Computational redesign of a nanobody against a BlaI/MecI/CopY family transcriptional regulator

The target was a BlaI/MecI/CopY family transcriptional regulator from a Clostridiaceae bacterium.

Target sequence, numbered sequentially: MRKSGSPRESVKESVKESVSEKAKESTKVPSKSTRISDAEWQVMNVIWNQGKTTSRDIIRQLEKETNWSEMTIRTLIGRLVKKKVAGYEIDKNDKRIYYYYPIIEREQCIKEETNIFLKKFYDGALSSMLSSFVKKDQLTREEMDELINILETSRGHFCRLDN

Starting nanobody, numbered sequentially: QVQLVESGGGLVQAGGSLRLSCAASGSIDDFMRIGWYRQAPGKQRELVAVIHIDDKIEYADSVEGRSTISSDNAKNTVYLQLSSLKPEDTAVYYCNALIFWGSGDYDAEDYWGQGTQVTVSS

Here is the predicted structure of the unmutated complex.
Amino acid sequence: MRKSGSPRESVKESVKESVSEKAKESTKVPSKSTRISDAEWQVMNVIWNQGKTTSRDIIRQLEKETNWSEMTIRTLIGRLVKKKVAGYEIDKNDKRIYYYYPIIEREQCIKEETNIFLKKFYDGALSSMLSSFVKKDQLTREEMDELINILETSRGHFCRLDN
Amino acid sequence: QVQLVESGGGLVQAGGSLRLSCAASGSIDDFMRIGWYRQAPGKQRELVAVIHIDDKIEYADSVEGRSTISSDNAKNTVYLQLSSLKPEDTAVYYCNALIFWGSGDYDAEDYWGQGTQVTVSS
């Protein structure tokens, strides 16, 4: 009774495939292949800016910004798909045409890269990084004022600024 | 320029099982997708199962729960295990690969095998 083939709720959950695809992929993606290269980052910037788009439109944009061949760009798109950083849909009428979209949003990718950087150089602490810049006079007055403004705008849920 | 060779078809009794193989002449790591379609007489070719480059697997509703697609990338071979076979599974089964070097408006190029007949008798 308890163990009898209860319907696969996970199967019904997988009907919401875009969400379940992202969740499954993020839990099973090998860590060593998750990082994206600088070239792949340039491709992702186009995809993030254009949203759901085609390889032709990605290529057209990158030809304005790089000297890369069409084949190079298609290879980079394929790598991003394999790394599950970009997703795809296949055209309903022509299976040779793909539409690409971001699986991992720009802000999330930046956060993950920043966290890796923080762990490597600052023991994972954002405050340690900021303290280093403040203590060494690495910030201009304009940069300091801007940082204070950002923190004050956000302070409702965190802590008061004593600067 | 990619060749796909199917094998493993044949005659099988209803309720039986069959394993189809598709050997590719190139590295299947370069494929946007590879898998199986089938065509019964008088019908359009339809998806059976595919593995996508991001490891997502897609099955047709008609074979879900009765089929398993898998790959051996070292041998450049894709397998389709069919079980609990029904007479309506009778068809020519085709291996299909979609390779990521299209040009112009196309992202990829289709390659098809010659097909292998599966016949399920009552």
């Amino acid at each position: 009774m308890r163990k009898s083939g209860s319907p696969r709720e996970s199967v019904k959950e997988s009907v919401k495939e875009s969400v379940s695809e992202k969740a499954k992929e993020s839990t099973k993606v090998p860590s060593k292949s998750t990082r994206i290269s600088d070239a792949e980052w340039q491709v992702m910037n186009v995809i993030w800016n254009q949203g759901k788009t085609t390889s032709r439109d990605i290529i057209r944009q990158l030809e304005k910004e790089t000297n890369w061949s069409e084949m190079t760009i298609r290879t980079l798109i394929g790598r991003l798909v394999k790394k599950k950083v970009a997703g795809y849909e296949i055209d309903k009428n022509d299976k040779r045409i793909y539409y690409y979209y971001p699986i991992i949003e720009r802000e999330q990718c930046i956060k993950e890269e920043t966290n890796i950087f923080l762990k490597k150089f600052y023991d994972g602490a954002l405050s340690s990084m900021l303290s280093s810049f403040v203590k060494k006079d690495q910030l201009t007055r304009e940069e300091m004022d801007e940082l204070i403004n950002i923190l004050e705008t956000s302070r409702g849920h965190f802590c008061r600024l004593d600067n | 320029q990619v060749q796909l060779v199917e094998s493993g078809g044949g005659l099988v009794q209803a309720g039986g099982s069959l394993r189809l193989s598709c050997a590719a002449s190139g590295s299947i790591d370069d494929f946007m997708r590879i898998g199986w379609y089938r065509q019964a007489p008088g019908k359009q070719r339809e998806l059976v199962a595919v593995i996508h480059i991001d490891d997502k697997i897609e099955y047709a509703d008609s074979v879900e729960g009765r089929s398993t697609i898998s790959s051996d990338n070292a041998k450049n071979t894709v397998y389709l295990q069919l079980s609990s076979l029904k007479p309506e599974d009778t068809a020519v089964y085709y291996c299909n690969a979609l390779i990521f070097w299209g040009s112009g408006d196309y992202d990829a190029e289709d390659y098809w095998g010659q097909g292998t007949q599966v016949t399920v008798s009552s």

Every structure described here was modelled, and every reported effect on binding rests on a computed interface score, not on an experiment.

1. The first candidate carried the mutation Arg33Tyr in CDR1 and ranked level with the reference, here the starting nanobody, which was therefore retained. Arg33 had sat near target Lys95, an unfavourable pairing of two positive charges. Tyr33 instead hydrogen-bonded to Lys95, and binder Asp110 formed a salt bridge with the same lysine. However, the pose shifted and binder Ile53 lost its contact with target Val81, which may have offset these gains.

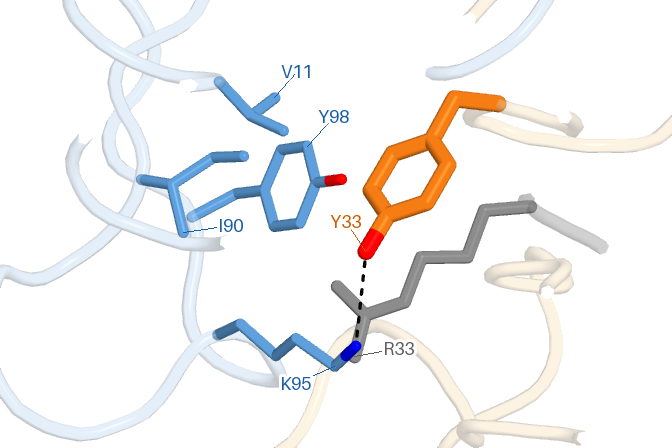
Close-up of Arg33Tyr with target residues Val11, Ile90, Lys95 and Tyr98; the old side chain is gray, the new one orange and the target's residues blue. Here and below, any dashes link polar atoms that lie close in one sampled model; the text counts only contacts that most of the models share.

2. Asp54Arg, in CDR2, was predicted to impair binding, and the reference was kept. Asp54 had hydrogen-bonded to target Tyr88 and lain against both Tyr88 and Lys84. The model could not place the arginine variant reliably, so its new contacts cannot be read. A plausible reason is charge: this part of the target is rich in lysine, which should suit an acidic side chain and repel a basic one.

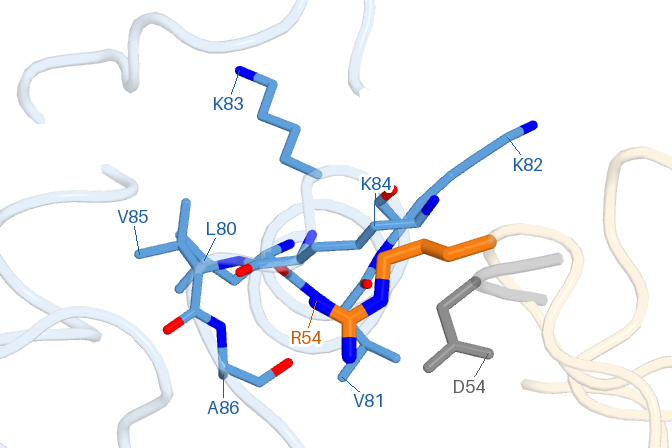
Close-up of Asp54Arg, with the variant laid onto the earlier design's pose, showing target residues Leu80 to Ala86.

3. In CDR3, Tyr106Phe left the predicted affinity essentially unchanged, and the mutation was not carried forward. The change removed only a hydroxyl group, and with it the side chain's hydrogen bond to target Arg96. The ring still lay against Arg96 and Ile97, and the backbone of residue 106 still hydrogen-bonded to Arg74. Binder Asp105 also gained a salt bridge with target Arg56, which may have made up for the lost bond.

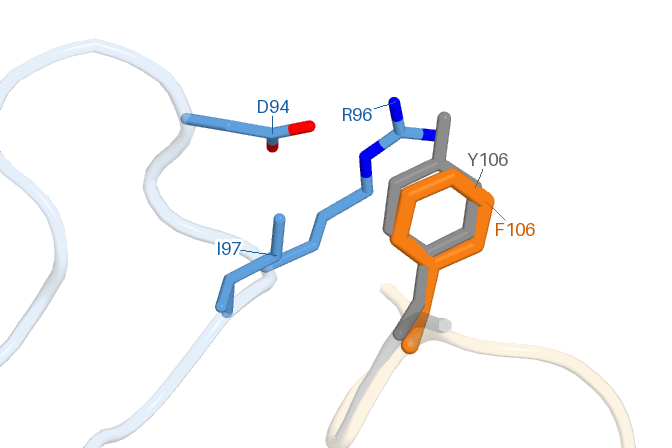
Close-up of Tyr106Phe with target residues Asp94, Arg96 and Ile97.

4. Phe100Leu, also in CDR3, ranked about level with the reference, which stood. Phe100 had rested on target Arg74, Ile77 and Gly78; the smaller Leu100 kept only the contact with Arg74, in a shifted pose. The contacts alone would suggest a loss, so they do not explain the neutral result.

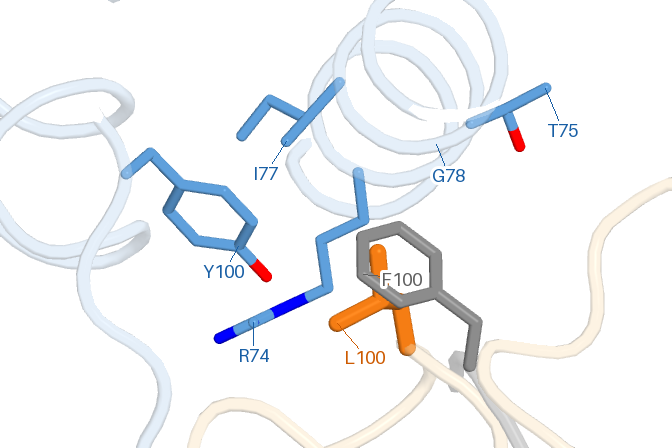
Close-up of Phe100Leu with target residues Arg74, Thr75, Ile77, Gly78 and Tyr100.

5. With Asp110Phe, near the end of CDR3, no clear change in predicted binding was seen, and the reference remained in place. Asp110 had made only slight contact with target Lys95 and Arg96. Phe110 lay against Glu13 and Arg96 in a shifted pose, while binder Asp105 gained a salt bridge with Arg56. The added aromatic contact may have been balanced by the loss of a negative charge beside two basic residues.

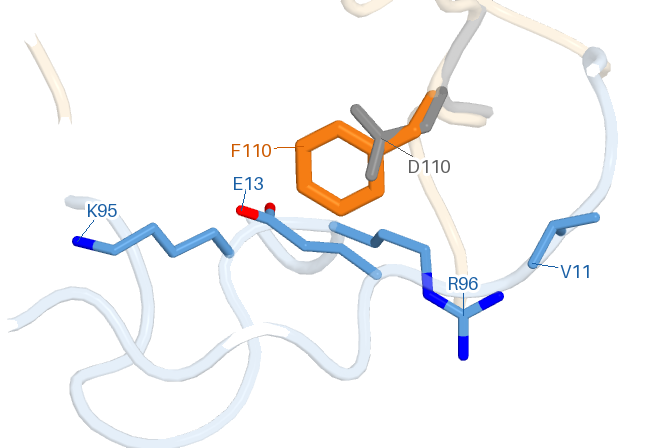
Close-up of Asp110Phe, with the old binder laid onto the new pose, showing target residues Val11, Glu13, Lys95 and Arg96.

6. The next candidate paired Asp55Asn in CDR2 with Tyr106Phe in CDR3, and its predicted effect was neutral; neither mutation was adopted. Residue 55 had no steady contact with the target before or after. Phe106 again lost the hydrogen bond to Arg96 but kept its other contacts. The pose shifted, bringing a hydrogen bond from the backbone of binder Asp29 to target Lys82 and a salt bridge between binder Asp105 and Arg56. As with Tyr106Phe alone, new polar contacts may have covered the loss.

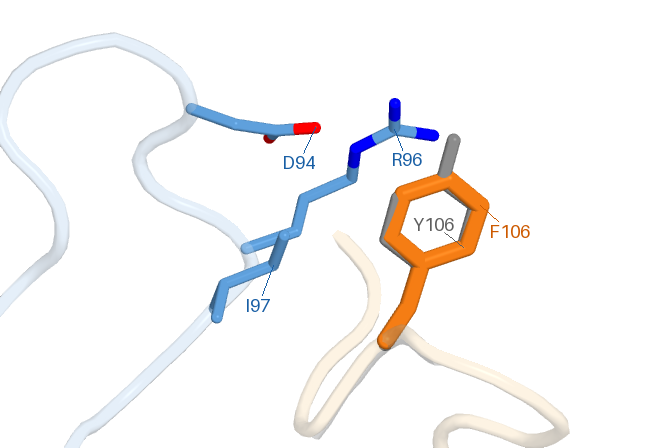
Close-up of Tyr106Phe from the paired candidate, with target residues Asp94, Arg96 and Ile97.

7. Ser103Trp, in CDR3, ranked neither clearly higher nor clearly lower, so the reference carried over. Ser103 had only grazed target Glu70 and Arg74. The much larger Trp103 found no steady contact at all, and in the shifted pose the backbone hydrogen bond from neighbouring Gly102 to Arg74 disappeared. The contacts do not show what compensated for that loss.

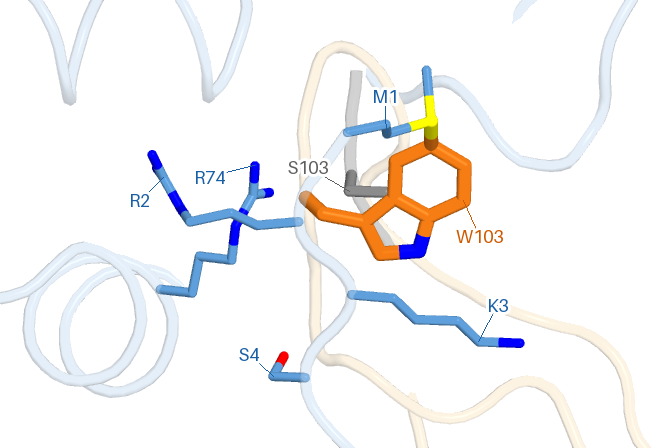
Close-up of Ser103Trp, with the old binder laid onto the new pose, showing target residues Met1, Arg2, Lys3, Ser4 and Arg74.

8. For Gly102Leu, one position earlier in CDR3, predicted affinity stayed about the same and the glycine was retained. The backbone hydrogen bond from residue 102 to Arg74 was lost, but the leucine side chain met target Met71, and binder Asp105 gained a salt bridge with Arg56. A hydrophobic contact may thus have substituted for a polar one.

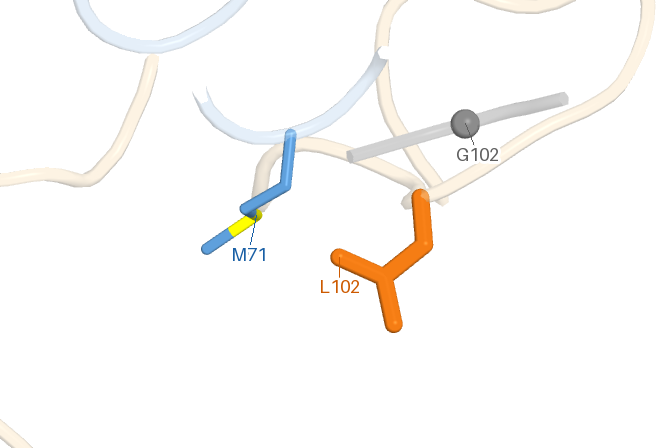
Close-up of Gly102Leu, with the old binder laid onto the new pose, showing target residue Met71.

9. Asp105Ser, in CDR3, had no appreciable predicted effect, and the reference was unchanged. In that reference Asp105 lay close to target Arg56 and Ile97 without firm contact, and Ser105 did the same in a shifted pose. Replacing an acid with a small neutral side chain probably cost little because no salt bridge was present to lose.

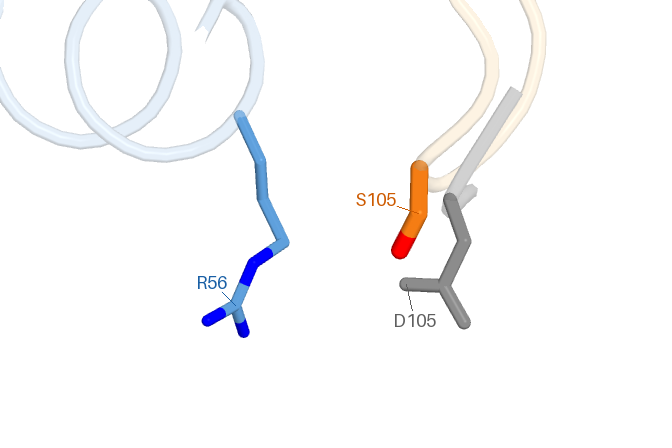
Close-up of Asp105Ser with target residue Arg56.

10. Two CDR1 mutations, Met32Val and Arg33Phe, were made together, and the candidate ranked lower than the reference, which was retained. Met32 had rested against target Tyr98, and Arg33 had stood near Lys95. Neither new side chain could be placed reliably. Valine is shorter than methionine and may have reached Tyr98 less well, but the pair was not separated, so the predicted loss cannot be assigned to either mutation.

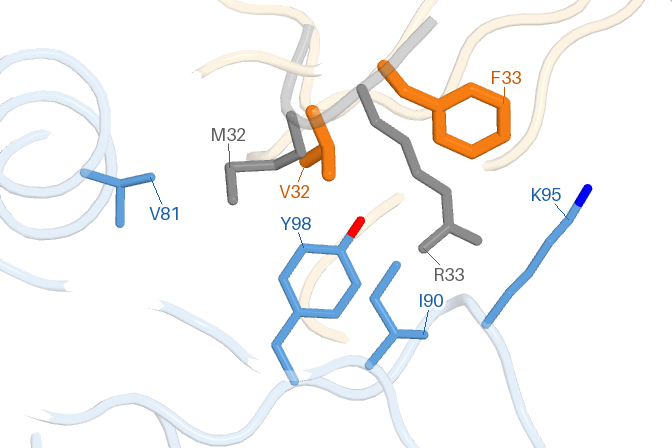
Close-up of Met32Val and Arg33Phe with target residues Val81, Ile90, Lys95 and Tyr98.

11. Gly102Asn in CDR3 was predicted to improve binding, and the design carrying Asn102 became the new reference. The backbone hydrogen bond from Gly102 to Arg74 was replaced by one from the backbone of neighbouring Trp101. The asparagine side chain itself came only lightly near Glu70 and Arg74. A polar side chain is compatible with these charged neighbours, but the contacts do not fully account for the gain.

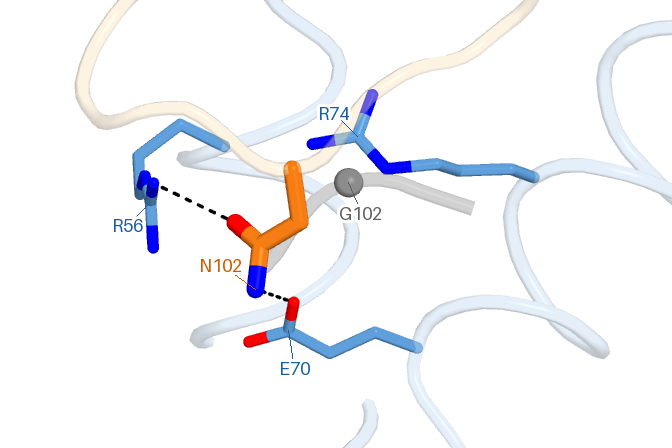
Close-up of Gly102Asn with target residues Arg56, Glu70 and Arg74.

12. Leu98Phe, at the start of the CDR3 contacts, was added to the Asn102 design and ranked higher; both mutations were carried forward. Leu98 had touched only target Tyr98, whereas Phe98 lay against both Arg96 and Tyr98. In the shifted pose, binder Arg33 hydrogen-bonded to Tyr98, His52 met Tyr88 and Ile53 met Lys82, while Tyr106 lost contact with Asp94. The larger aromatic surface of phenylalanine probably contributed to the predicted gain.

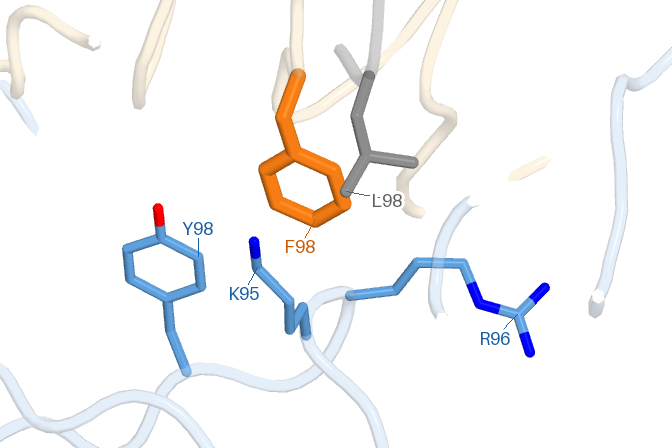
Close-up of Leu98Phe with target residues Lys95, Arg96 and Tyr98.

13. Phe100Met and Trp101Ala were introduced together in CDR3, and the predicted effect was positive; both joined Phe98 and Asn102 in the new reference. Phe100 had contacted Arg74 and Gly78, whereas Met100 contacted Met71, Arg74 and Thr75. Residue 101 stayed only lightly near Met71 and Arg74, despite shrinking from tryptophan to alanine. Ile53 lost its contact with Val81 as the pose shifted. Methionine's long, flexible side chain may have suited this surface, but the gain belongs to the pair.

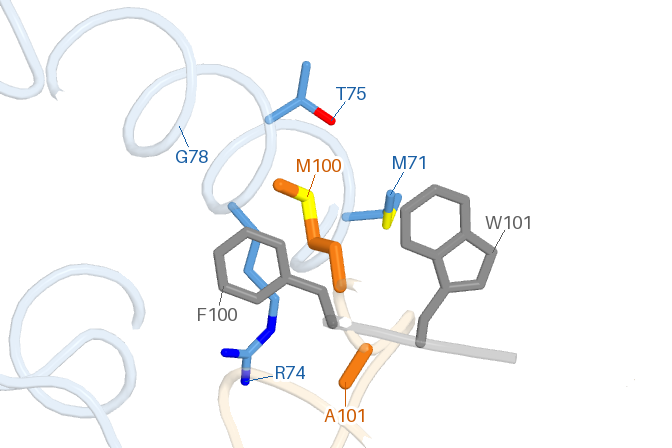
Close-up of Phe100Met and Trp101Ala, with the old binder laid onto the new pose, showing target residues Met71, Arg74, Thr75 and Gly78.

14. Asp105Val, in CDR3, ranked on a par with the reference and was not adopted. By this stage Asp105 formed a salt bridge with Arg56; Val105 lost it but still lay against the same arginine. The retained contact may have limited the cost of removing the charge.

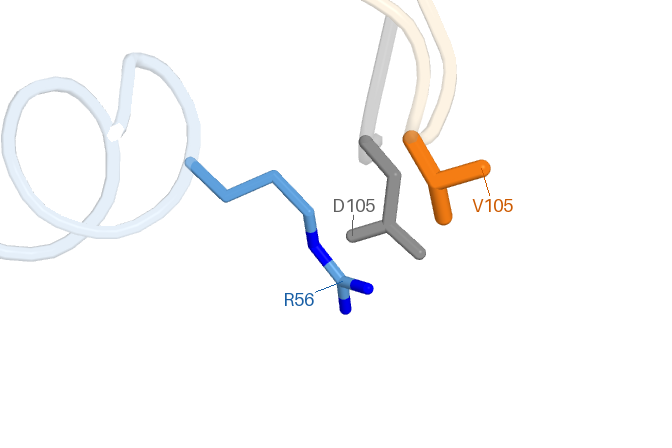
Close-up of Asp105Val with target residue Arg56.

15. Lys56Arg, in CDR2, produced no clear change in predicted affinity, and Lys56 was kept. The lysine had formed a salt bridge with target Glu13. Arg56 of the binder, though equally positive, lay against target Lys24 in the shifted pose. Losing an attractive partner for a like-charged one would be expected to hurt, so the contacts leave the result unexplained.

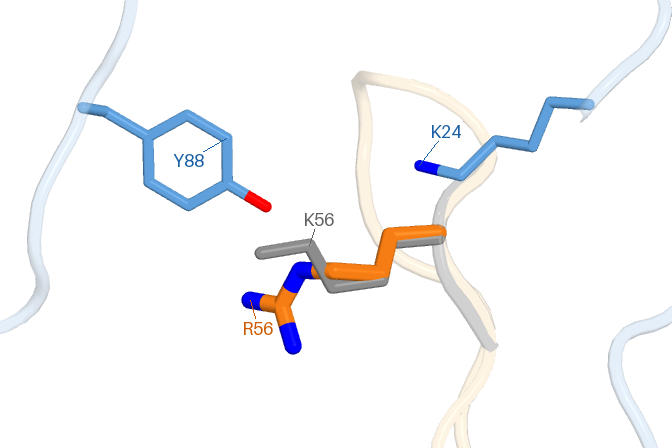
Close-up of Lys56Arg, with the old binder laid onto the new pose, showing target residues Lys24 and Tyr88.

16. Lys56Tyr, at the same position, also ranked about equal to the reference, which again stood. Tyr56 made no steady contact with the target, and the backbone hydrogen bond from binder Asp54 to target Lys84 was lost in the shifted pose. Taken with the arginine variant, this suggests that the salt bridge to Glu13 added little to the predicted affinity.

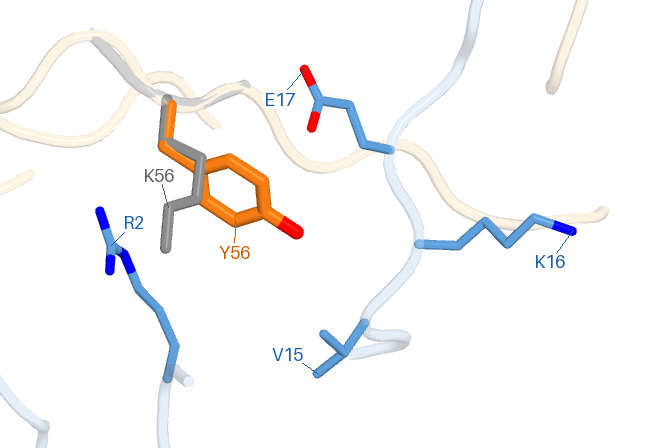
Close-up of Lys56Tyr, with the old binder laid onto the new pose, showing target residues Arg2, Val15, Lys16 and Glu17.

The best design overall was the one carrying Leu98Phe, Phe100Met, Trp101Ala and Gly102Asn. It ranked far higher than the starting nanobody, although its modelled interface was only moderately confident.

Final nanobody sequence: QVQLVESGGGLVQAGGSLRLSCAASGSIDDFMRIGWYRQAPGKQRELVAVIHIDDKIEYADSVEGRSTISSDNAKNTVYLQLSSLKPEDTAVYYCNAFIMANSGDYDAEDYWGQGTQVTVSS

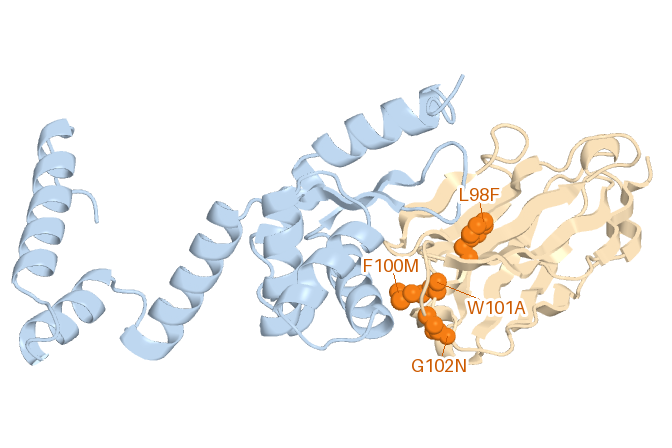
The whole final complex, with the target in pale blue, the binder in pale orange and the side chains that differ from the start as orange spheres.

What this target wanted from a binder, as far as the predictions show, was a CDR3 that combined hydrophobic and polar contacts along a surface rich in arginine and lysine. At position 98 they favored a large aromatic side chain, phenylalanine over leucine, beside Lys95 and Arg96. At position 100 they favored methionine against Met71, Arg74 and Thr75, but only as tested with alanine at 101; leucine at 100 had been neutral in the starting design. At position 102, asparagine was favored over glycine, while leucine brought no gain.

Asp107 appeared central to the modelled interface, with a salt bridge to Arg74 and hydrogen bonds to Ser55, Tyr100 and the backbone of Tyr98, and the backbones of Asp107 and Ala108 bonded to that of Arg96. Neither residue was varied, so their importance is inferred from contacts alone. Tyr106 needed its ring more clearly than its hydroxyl group, since only phenylalanine was tried there.

In CDR2, the predictions favored keeping the acidic Asp54 near Tyr88 and Lys84 and avoiding arginine there. In CDR1, the combination of Val32 and Phe33 is best avoided, though which of the two did the harm is unknown; tyrosine alone at 33 was tolerated. Positions 56, 103, 105 and 110 accepted the changes tried without clear gain or loss, so a new salt bridge or a larger side chain there should not be assumed to improve binding.